A Minibinder on a Nucleotidyltransferase Domain

The surface we are looking at is a short stretch of loop and the helix that follows it, on a polymerase beta nucleotidyltransferase domain-containing protein from Campylobacterales. A 64-residue minibinder covers it with two helices.

Here is the target: MFFDFIRKNHKIFYDIIFPMKKEEILNKLKELKPIYQQEGLEIVGLFGSYAKDNETEYSDIDIAYKLNYEEFSKKYVGGFSKLLRIDSIKDELKSIFKKEIDFVPDSNKKILKDIIYV

And here is the starting binder: SREKRRTLRHLGRVFSEFLAKFLEEIAELEAQGPGAAAEIRAKIAYFEYVRDDYLARVAAVRAQ

The two are predicted to dock like this:
Amino acid sequence: MFFDFIRKNHKIFYDIIFPMKKEEILNKLKELKPIYQQEGLEIVGLFGSYAKDNETEYSDIDIAYKLNYEEFSKKYVGGFSKLLRIDSIKDELKSIFKKEIDFVPDSNKKILKDIIYV
Amino acid sequence: SREKRRTLRHLGRVFSEFLAKFLEEIAELEAQGPGAAAEIRAKIAYFEYVRDDYLARVAAVRAQ
Repeated sequence: MFFDFIRKNHKIFYDIIFPMKKEEILNKLKELKPIYQQEGLEIVGLFGSYAKDNETEYSDIDIAYKLNYEEFSKKYVGGFSKLLRIDSIKDELKSIFKKEIDFVPDSNKKILKDIIYV
Repeated sequence: SREKRRTLRHLGRVFSEFLAKFLEEIAELEAQGPGAAAEIRAKIAYFEYVRDDYLARVAAVRAQ
């Protein structure tokens, strides 16, 4: 049956369609963490479908961040300037991972329930 | 001038996304009842802080 074939070969289709797996995403986030932390943005972790191993080819990569406002404000003084930089970081992550990024502050406890910290 | 319009559209998109999230969060807090009044006031103050910076940046771009 076609659906049984898809289920039995899910890993193979996943590897072909989604070249980055959860472990690869986590390792890349760990590499990026000190780079953004220099300007005051901490990558906190991975949550959502990738963290729960139930992602599809259409799933966003869900990443949580936290701001050190004192450090971030050294370059991005105004409130909107901060939003502009956060948006550009999201675009950098999108370029790195070749996937849509859901980039949210860690203040929302509901979305961090299953977070894997980096 | 064309670059200026592209810049203004980008600024507007980022602010519009922030506005949408702000309105959703205010609605959720209002649904919690009067116990959320202090948090609502803080979010409005933060919104105004962001809005003022946005408007100043738009004005600076238009003056170029």

On the target, V77 and G78 lie in the loop, and the helix runs on through G79, F80, S81, L83, L84 and D87. Each candidate makes one edit to the binder and is compared with the current lead, the best design so far. Every structure and every change in binding comes from computation, with nothing measured in the lab.

We begin in the binder's second helix with Y49→L. This form is predicted to grip the target about as tightly as the starting design. The tyrosine rests against the target's G78 and G79 and hydrogen-bonds to the backbone of V77 and G79. Leucine keeps no steady contact, and the binder's D53 also loses its bond to G79. Those interactions appear dispensable, but nothing is gained, so the lead stands.

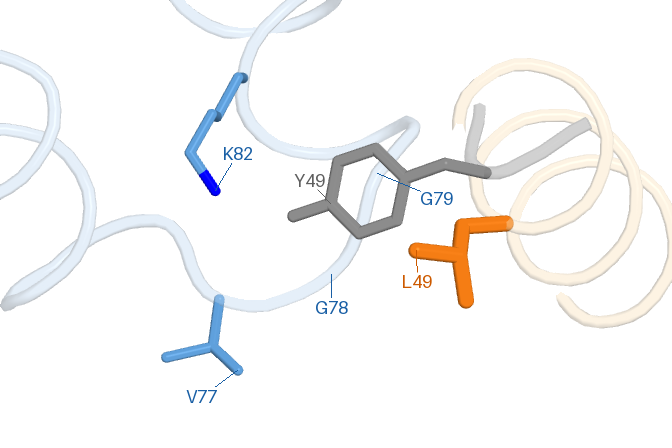
Y49→L beside the target's V77, G78, G79 and K82, with the old side chain gray, the new one orange and target residues blue. Here and below, any dashes link polar atoms that lie close in one sampled model; the text goes by what most predictions agree on, which may be fewer bonds.

For V14→W, in the first helix, the computed verdict is much weaker binding. Valine nestles among the target's F80, L83, L84 and D87, whereas the tryptophan variant has no reliable pose. The likely reason is that so enclosed a spot has no room for a double ring.

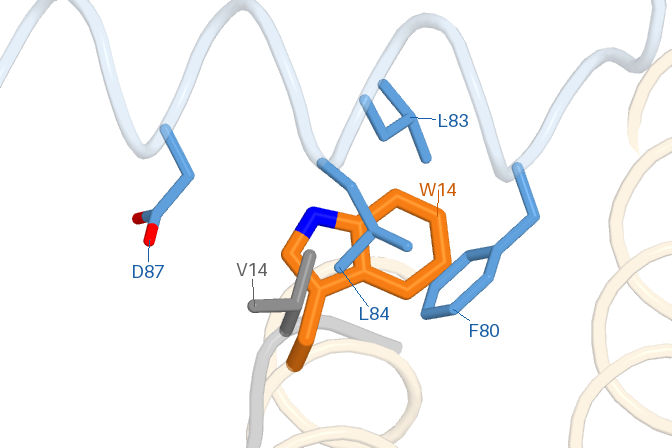
V14→W laid onto the earlier pose, with the target's F80, L83, L84 and D87.

Next is Y49→K, which the prediction places about level with the current lead. Lysine, like leucine, gives up the tyrosine's hold on the target's V77, G78 and G79. With both a greasy and a charged replacement tolerated, this position seems to contribute little. Tyrosine stays.

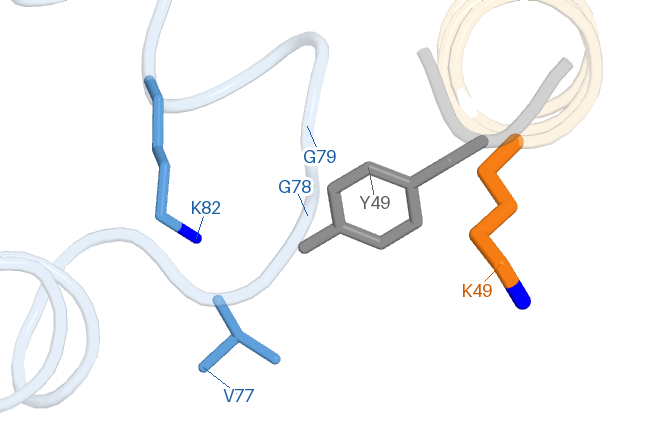
Y49→K with the target's V77, G78, G79 and K82.

The H10→R form, edited in the first helix, is expected to hold the target more tightly. Histidine only grazes the target's L84 and D87. Arginine forms a salt bridge with D87 and a hydrogen bond to the backbone of L84, so its reach and positive charge plausibly suit this acidic spot. This becomes the current lead.

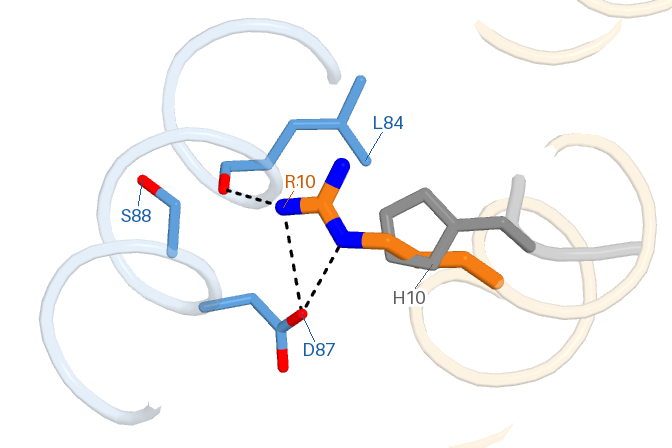
H10→R with the target's L84, D87 and S88.

With F15→L, also in the first helix, predicted binding weakens. Both side chains lie against the target's F80, but the smaller leucine probably covers it less well than another aromatic ring does. We keep phenylalanine.

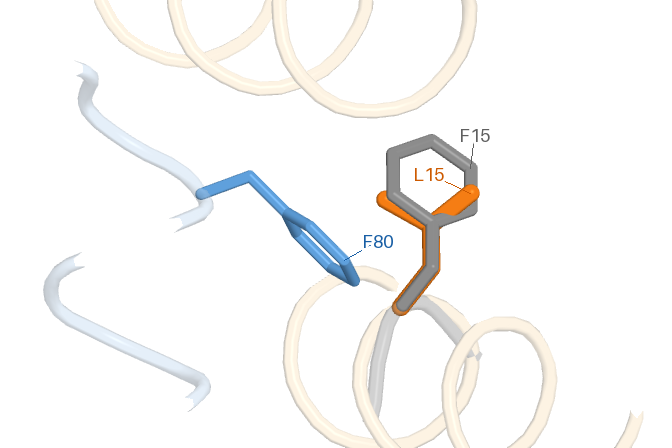
F15→L with the target's F80.

Now take R10→Y, which the model puts below the current lead. Tyrosine leans on the target's L84 and hydrogen-bonds to D87, but the salt bridge and the backbone bond are gone. Arginine has now outdone both histidine and tyrosine, which suggests that a full positive charge matters here.

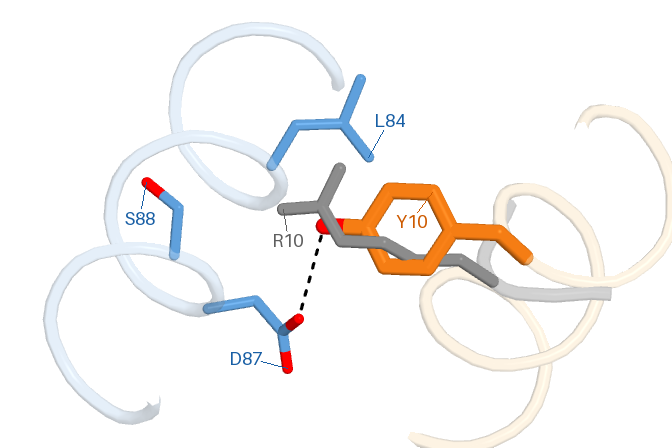
R10→Y with the target's L84, D87 and S88.

The S16→L form is predicted to grip more tightly. Neither residue at this first-helix position makes steady contact with the target, so the interface does not explain the gain. Leucine favors a helix more than serine does and may steady the binder itself. The new lead carries L16 along with R10.

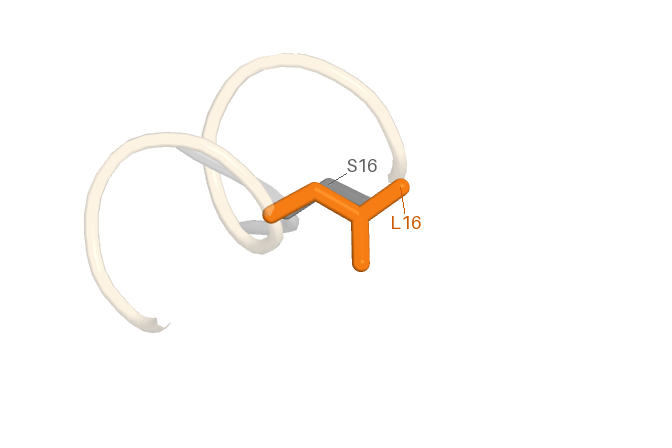
S16→L, with no target residue close enough to draw.

For E30→I, further along the first helix, the computed call is weaker binding. Neither side chain engages the target, and the contacts offer no reason for the drop. Glutamate stays.

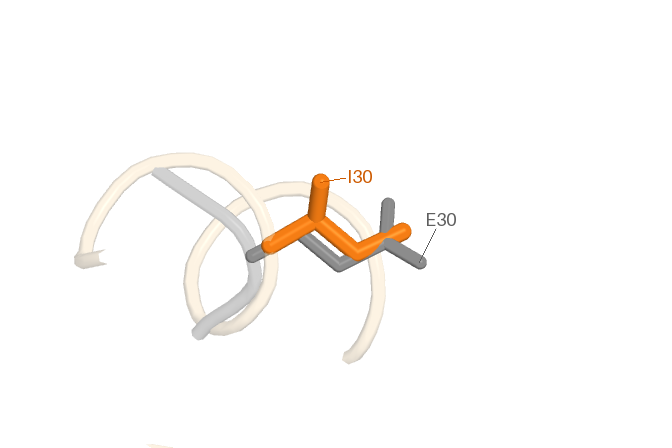
E30→I, with no target residue in drawing range.

Moving to the binder's loop, we have P34→G, which is predicted to fall far below the current lead. Proline has no steady contact with the target, yet with glycine the complex cannot be placed with confidence. Trading the most constrained residue for the most flexible may loosen the turn that positions the two helices.

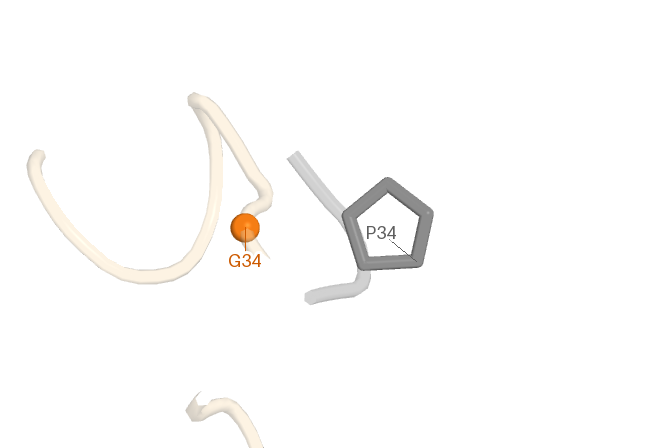
P34→G laid onto the earlier pose, with no target residue near enough to show.

The R57→V form, edited in the second helix, is expected to hold on about as tightly as the current lead. Arginine lies across the target's F80, S81 and L84. Valine reaches only F80, and the binder's Y49 slips off G78. The long, charged side chain seems optional, though with no gain it stays.

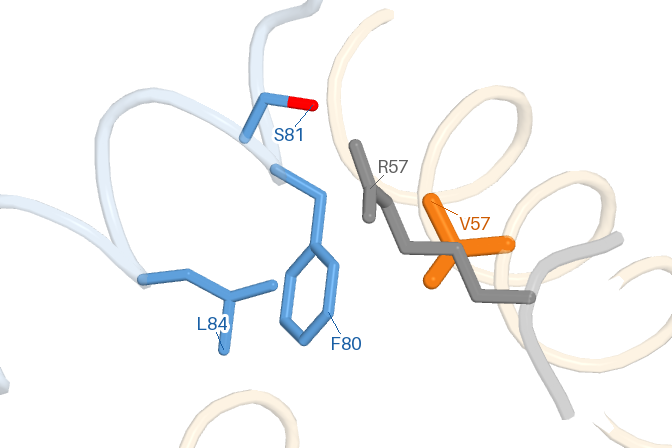
R57→V with the target's F80, S81 and L84.

With Y54→T, one turn back along that helix, modelled binding weakens sharply. Tyrosine presses against the target's F80, and the threonine variant yields no trustworthy pose. A short, polar side chain probably leaves a gap beside that ring, and may support the binder's own helix less well.

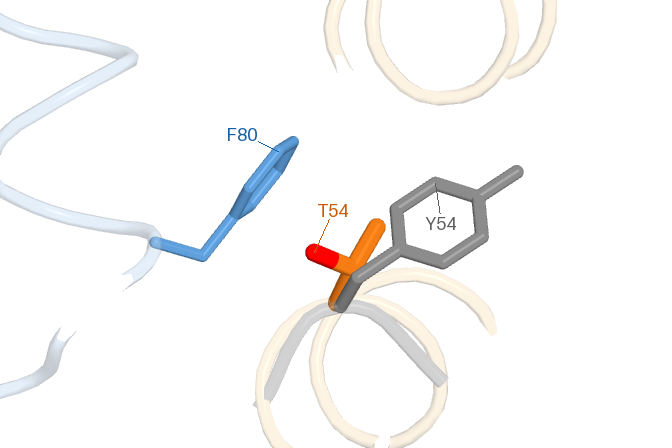
Y54→T laid onto the earlier pose, with the target's F80.

Then comes V50→I, in the same helix, and the prediction ranks it below the current lead. Isoleucine touches the target's G79 and F80 just as valine does, but the binder's Y49 loses its hydrogen bond to V77. Since Y49 is replaceable, that loss is an unlikely explanation on its own. The extra carbon may simply crowd a close fit.

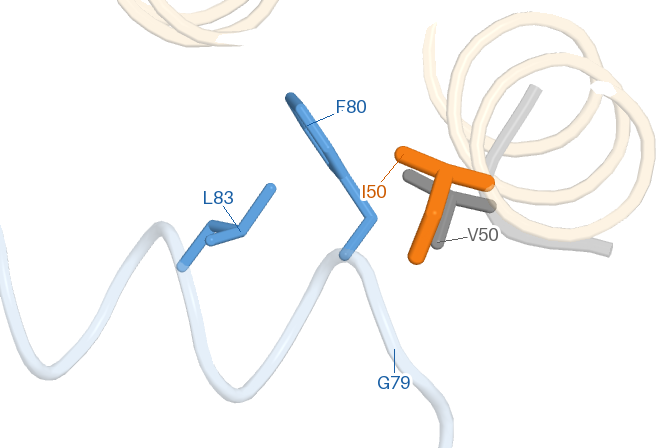
V50→I with the target's G79, F80 and L83.

The D53→I form, again edited in the second helix, is predicted to grip far less tightly. Aspartate sits against the target's G78 and F80 and hydrogen-bonds to the backbone of G79, F80 and S81. With isoleucine, no dependable pose emerges. The first turn of a helix exposes backbone NH groups that a carboxylate is well suited to cap, and a hydrocarbon cannot do that job, which probably explains the loss.

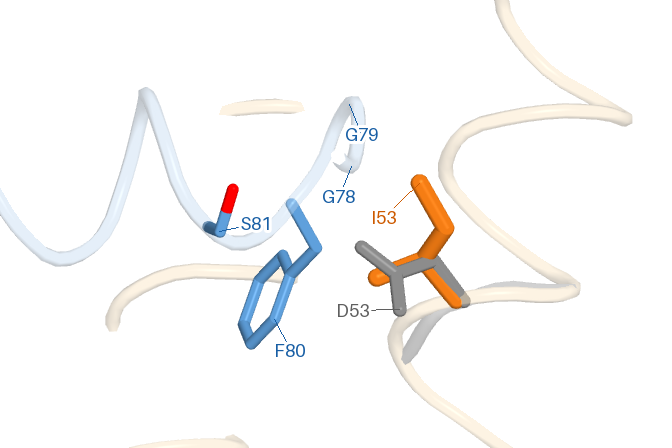
D53→I laid onto the earlier pose, with the target's G78, G79, F80 and S81.

For F15→Q, back in the first helix, the computed result is a large drop in binding. Phenylalanine's contact with the target's F80 gives way to an uncertain pose. Leucine costs something here and polar glutamine costs much more, so the position appears to need a hydrophobic side chain, preferably aromatic.

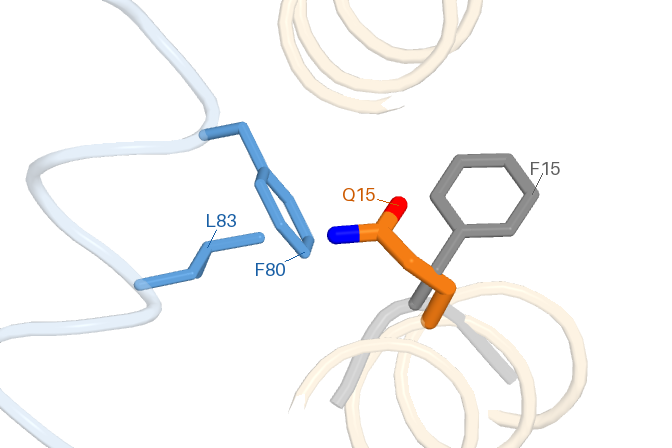
F15→Q laid onto the earlier pose, with the target's F80 and L83.

One turn earlier we have L11→F, which the model places above the current lead. Phenylalanine meets the same target residues as leucine, F80 and L84, and its broader face may cover them more fully. The neighbors adjust too: the binder's R57 leaves L84 and bonds to the backbone of V77, while Y49 loses its own bond there. F11 joins R10 and L16 in the lead.

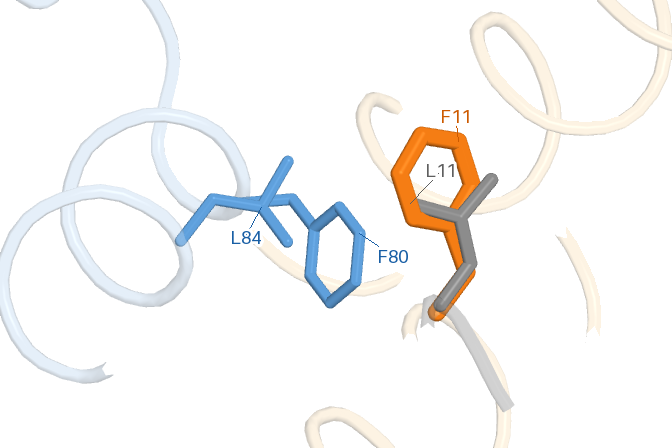
L11→F with the target's F80 and L84.

The A31→E form, edited late in the first helix, is expected to grip less tightly. Neither residue has a steady partner on the target, so the contacts leave this unexplained. We keep alanine.

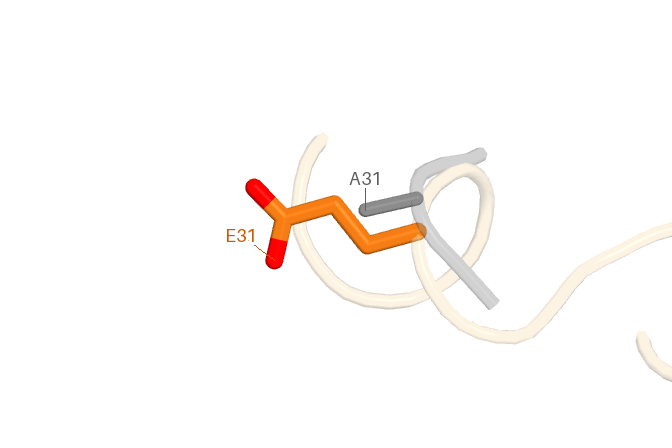
A31→E, with no target residue close enough to show.

With R2→E, at the start of that helix, predicted binding is weakened. The edit reverses a charge, but neither side chain holds on to the target, so any effect is presumably indirect. Arginine stays.

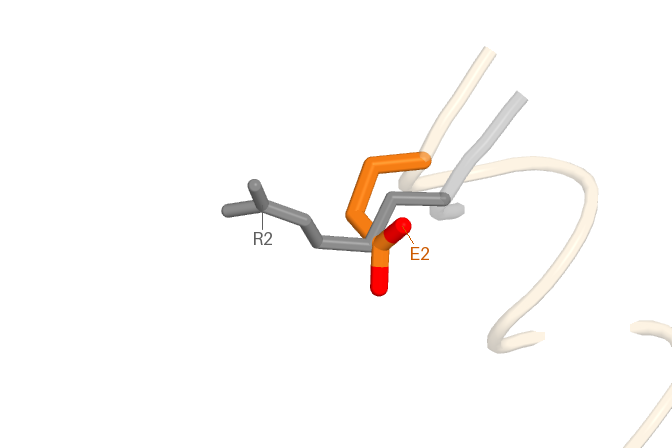
R2→E, with no target residue within drawing distance.

Now consider R51→K, in the second helix, which the prediction puts below the current lead. The positive charge is preserved and neither residue makes steady contact with the target, so the interface gives no explanation. The lead is unchanged.

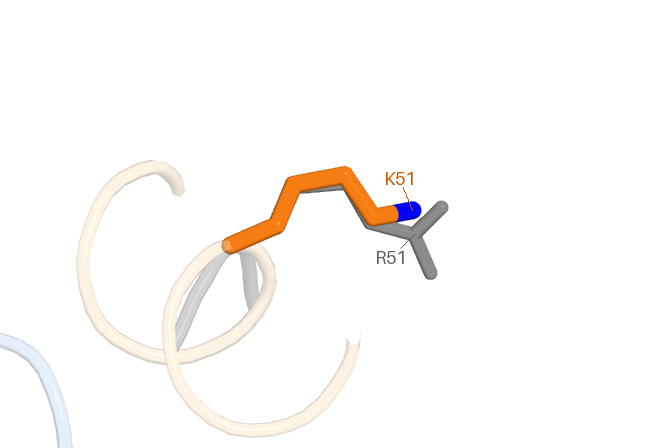
R51→K, with no target residue near enough to draw.

The best design overall is therefore H10→R + L11→F + S16→L. It is predicted to bind far better than the starting design, with a confidently modelled interface.

Its sequence is: SREKRRTLRRFGRVFLEFLAKFLEEIAELEAQGPGAAAEIRAKIAYFEYVRDDYLARVAAVRAQ

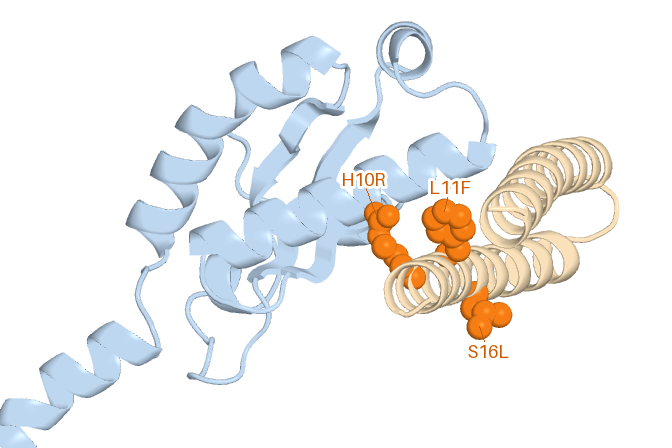
The final complex, with the target pale blue, the binder pale orange and the side chains that differ from the start as orange spheres.

So what does this target want? The predictions favor a close hydrophobic fit around its F80, extending to L83 and L84. On the binder, that means aromatic rings at 11, 15 and 54, and compact valines at 14 and 50. The binder's F18 also covers L83, though no edit tests it.

They also favor two polar anchors. An aspartate at binder position 53 meets the backbone at the start of the target's helix, and an arginine at 10 joins the binder's R13 in pairing with the target's D87. Positions 49 and 57 touch the target but tolerate the replacements tried, while leucine is preferred to serine at 16 without any steady contact.

The things to avoid, on these predictions, are extra bulk at 14 or 50, smaller or polar replacements for the rings at 15 and 54, a hydrocarbon at 53, and loss of the charge at 10. Positions off the interface deserve care as well: the edits at 2, 30, 31 and 51 all lower predicted binding, and glycine in place of the loop's P34 lowers it sharply.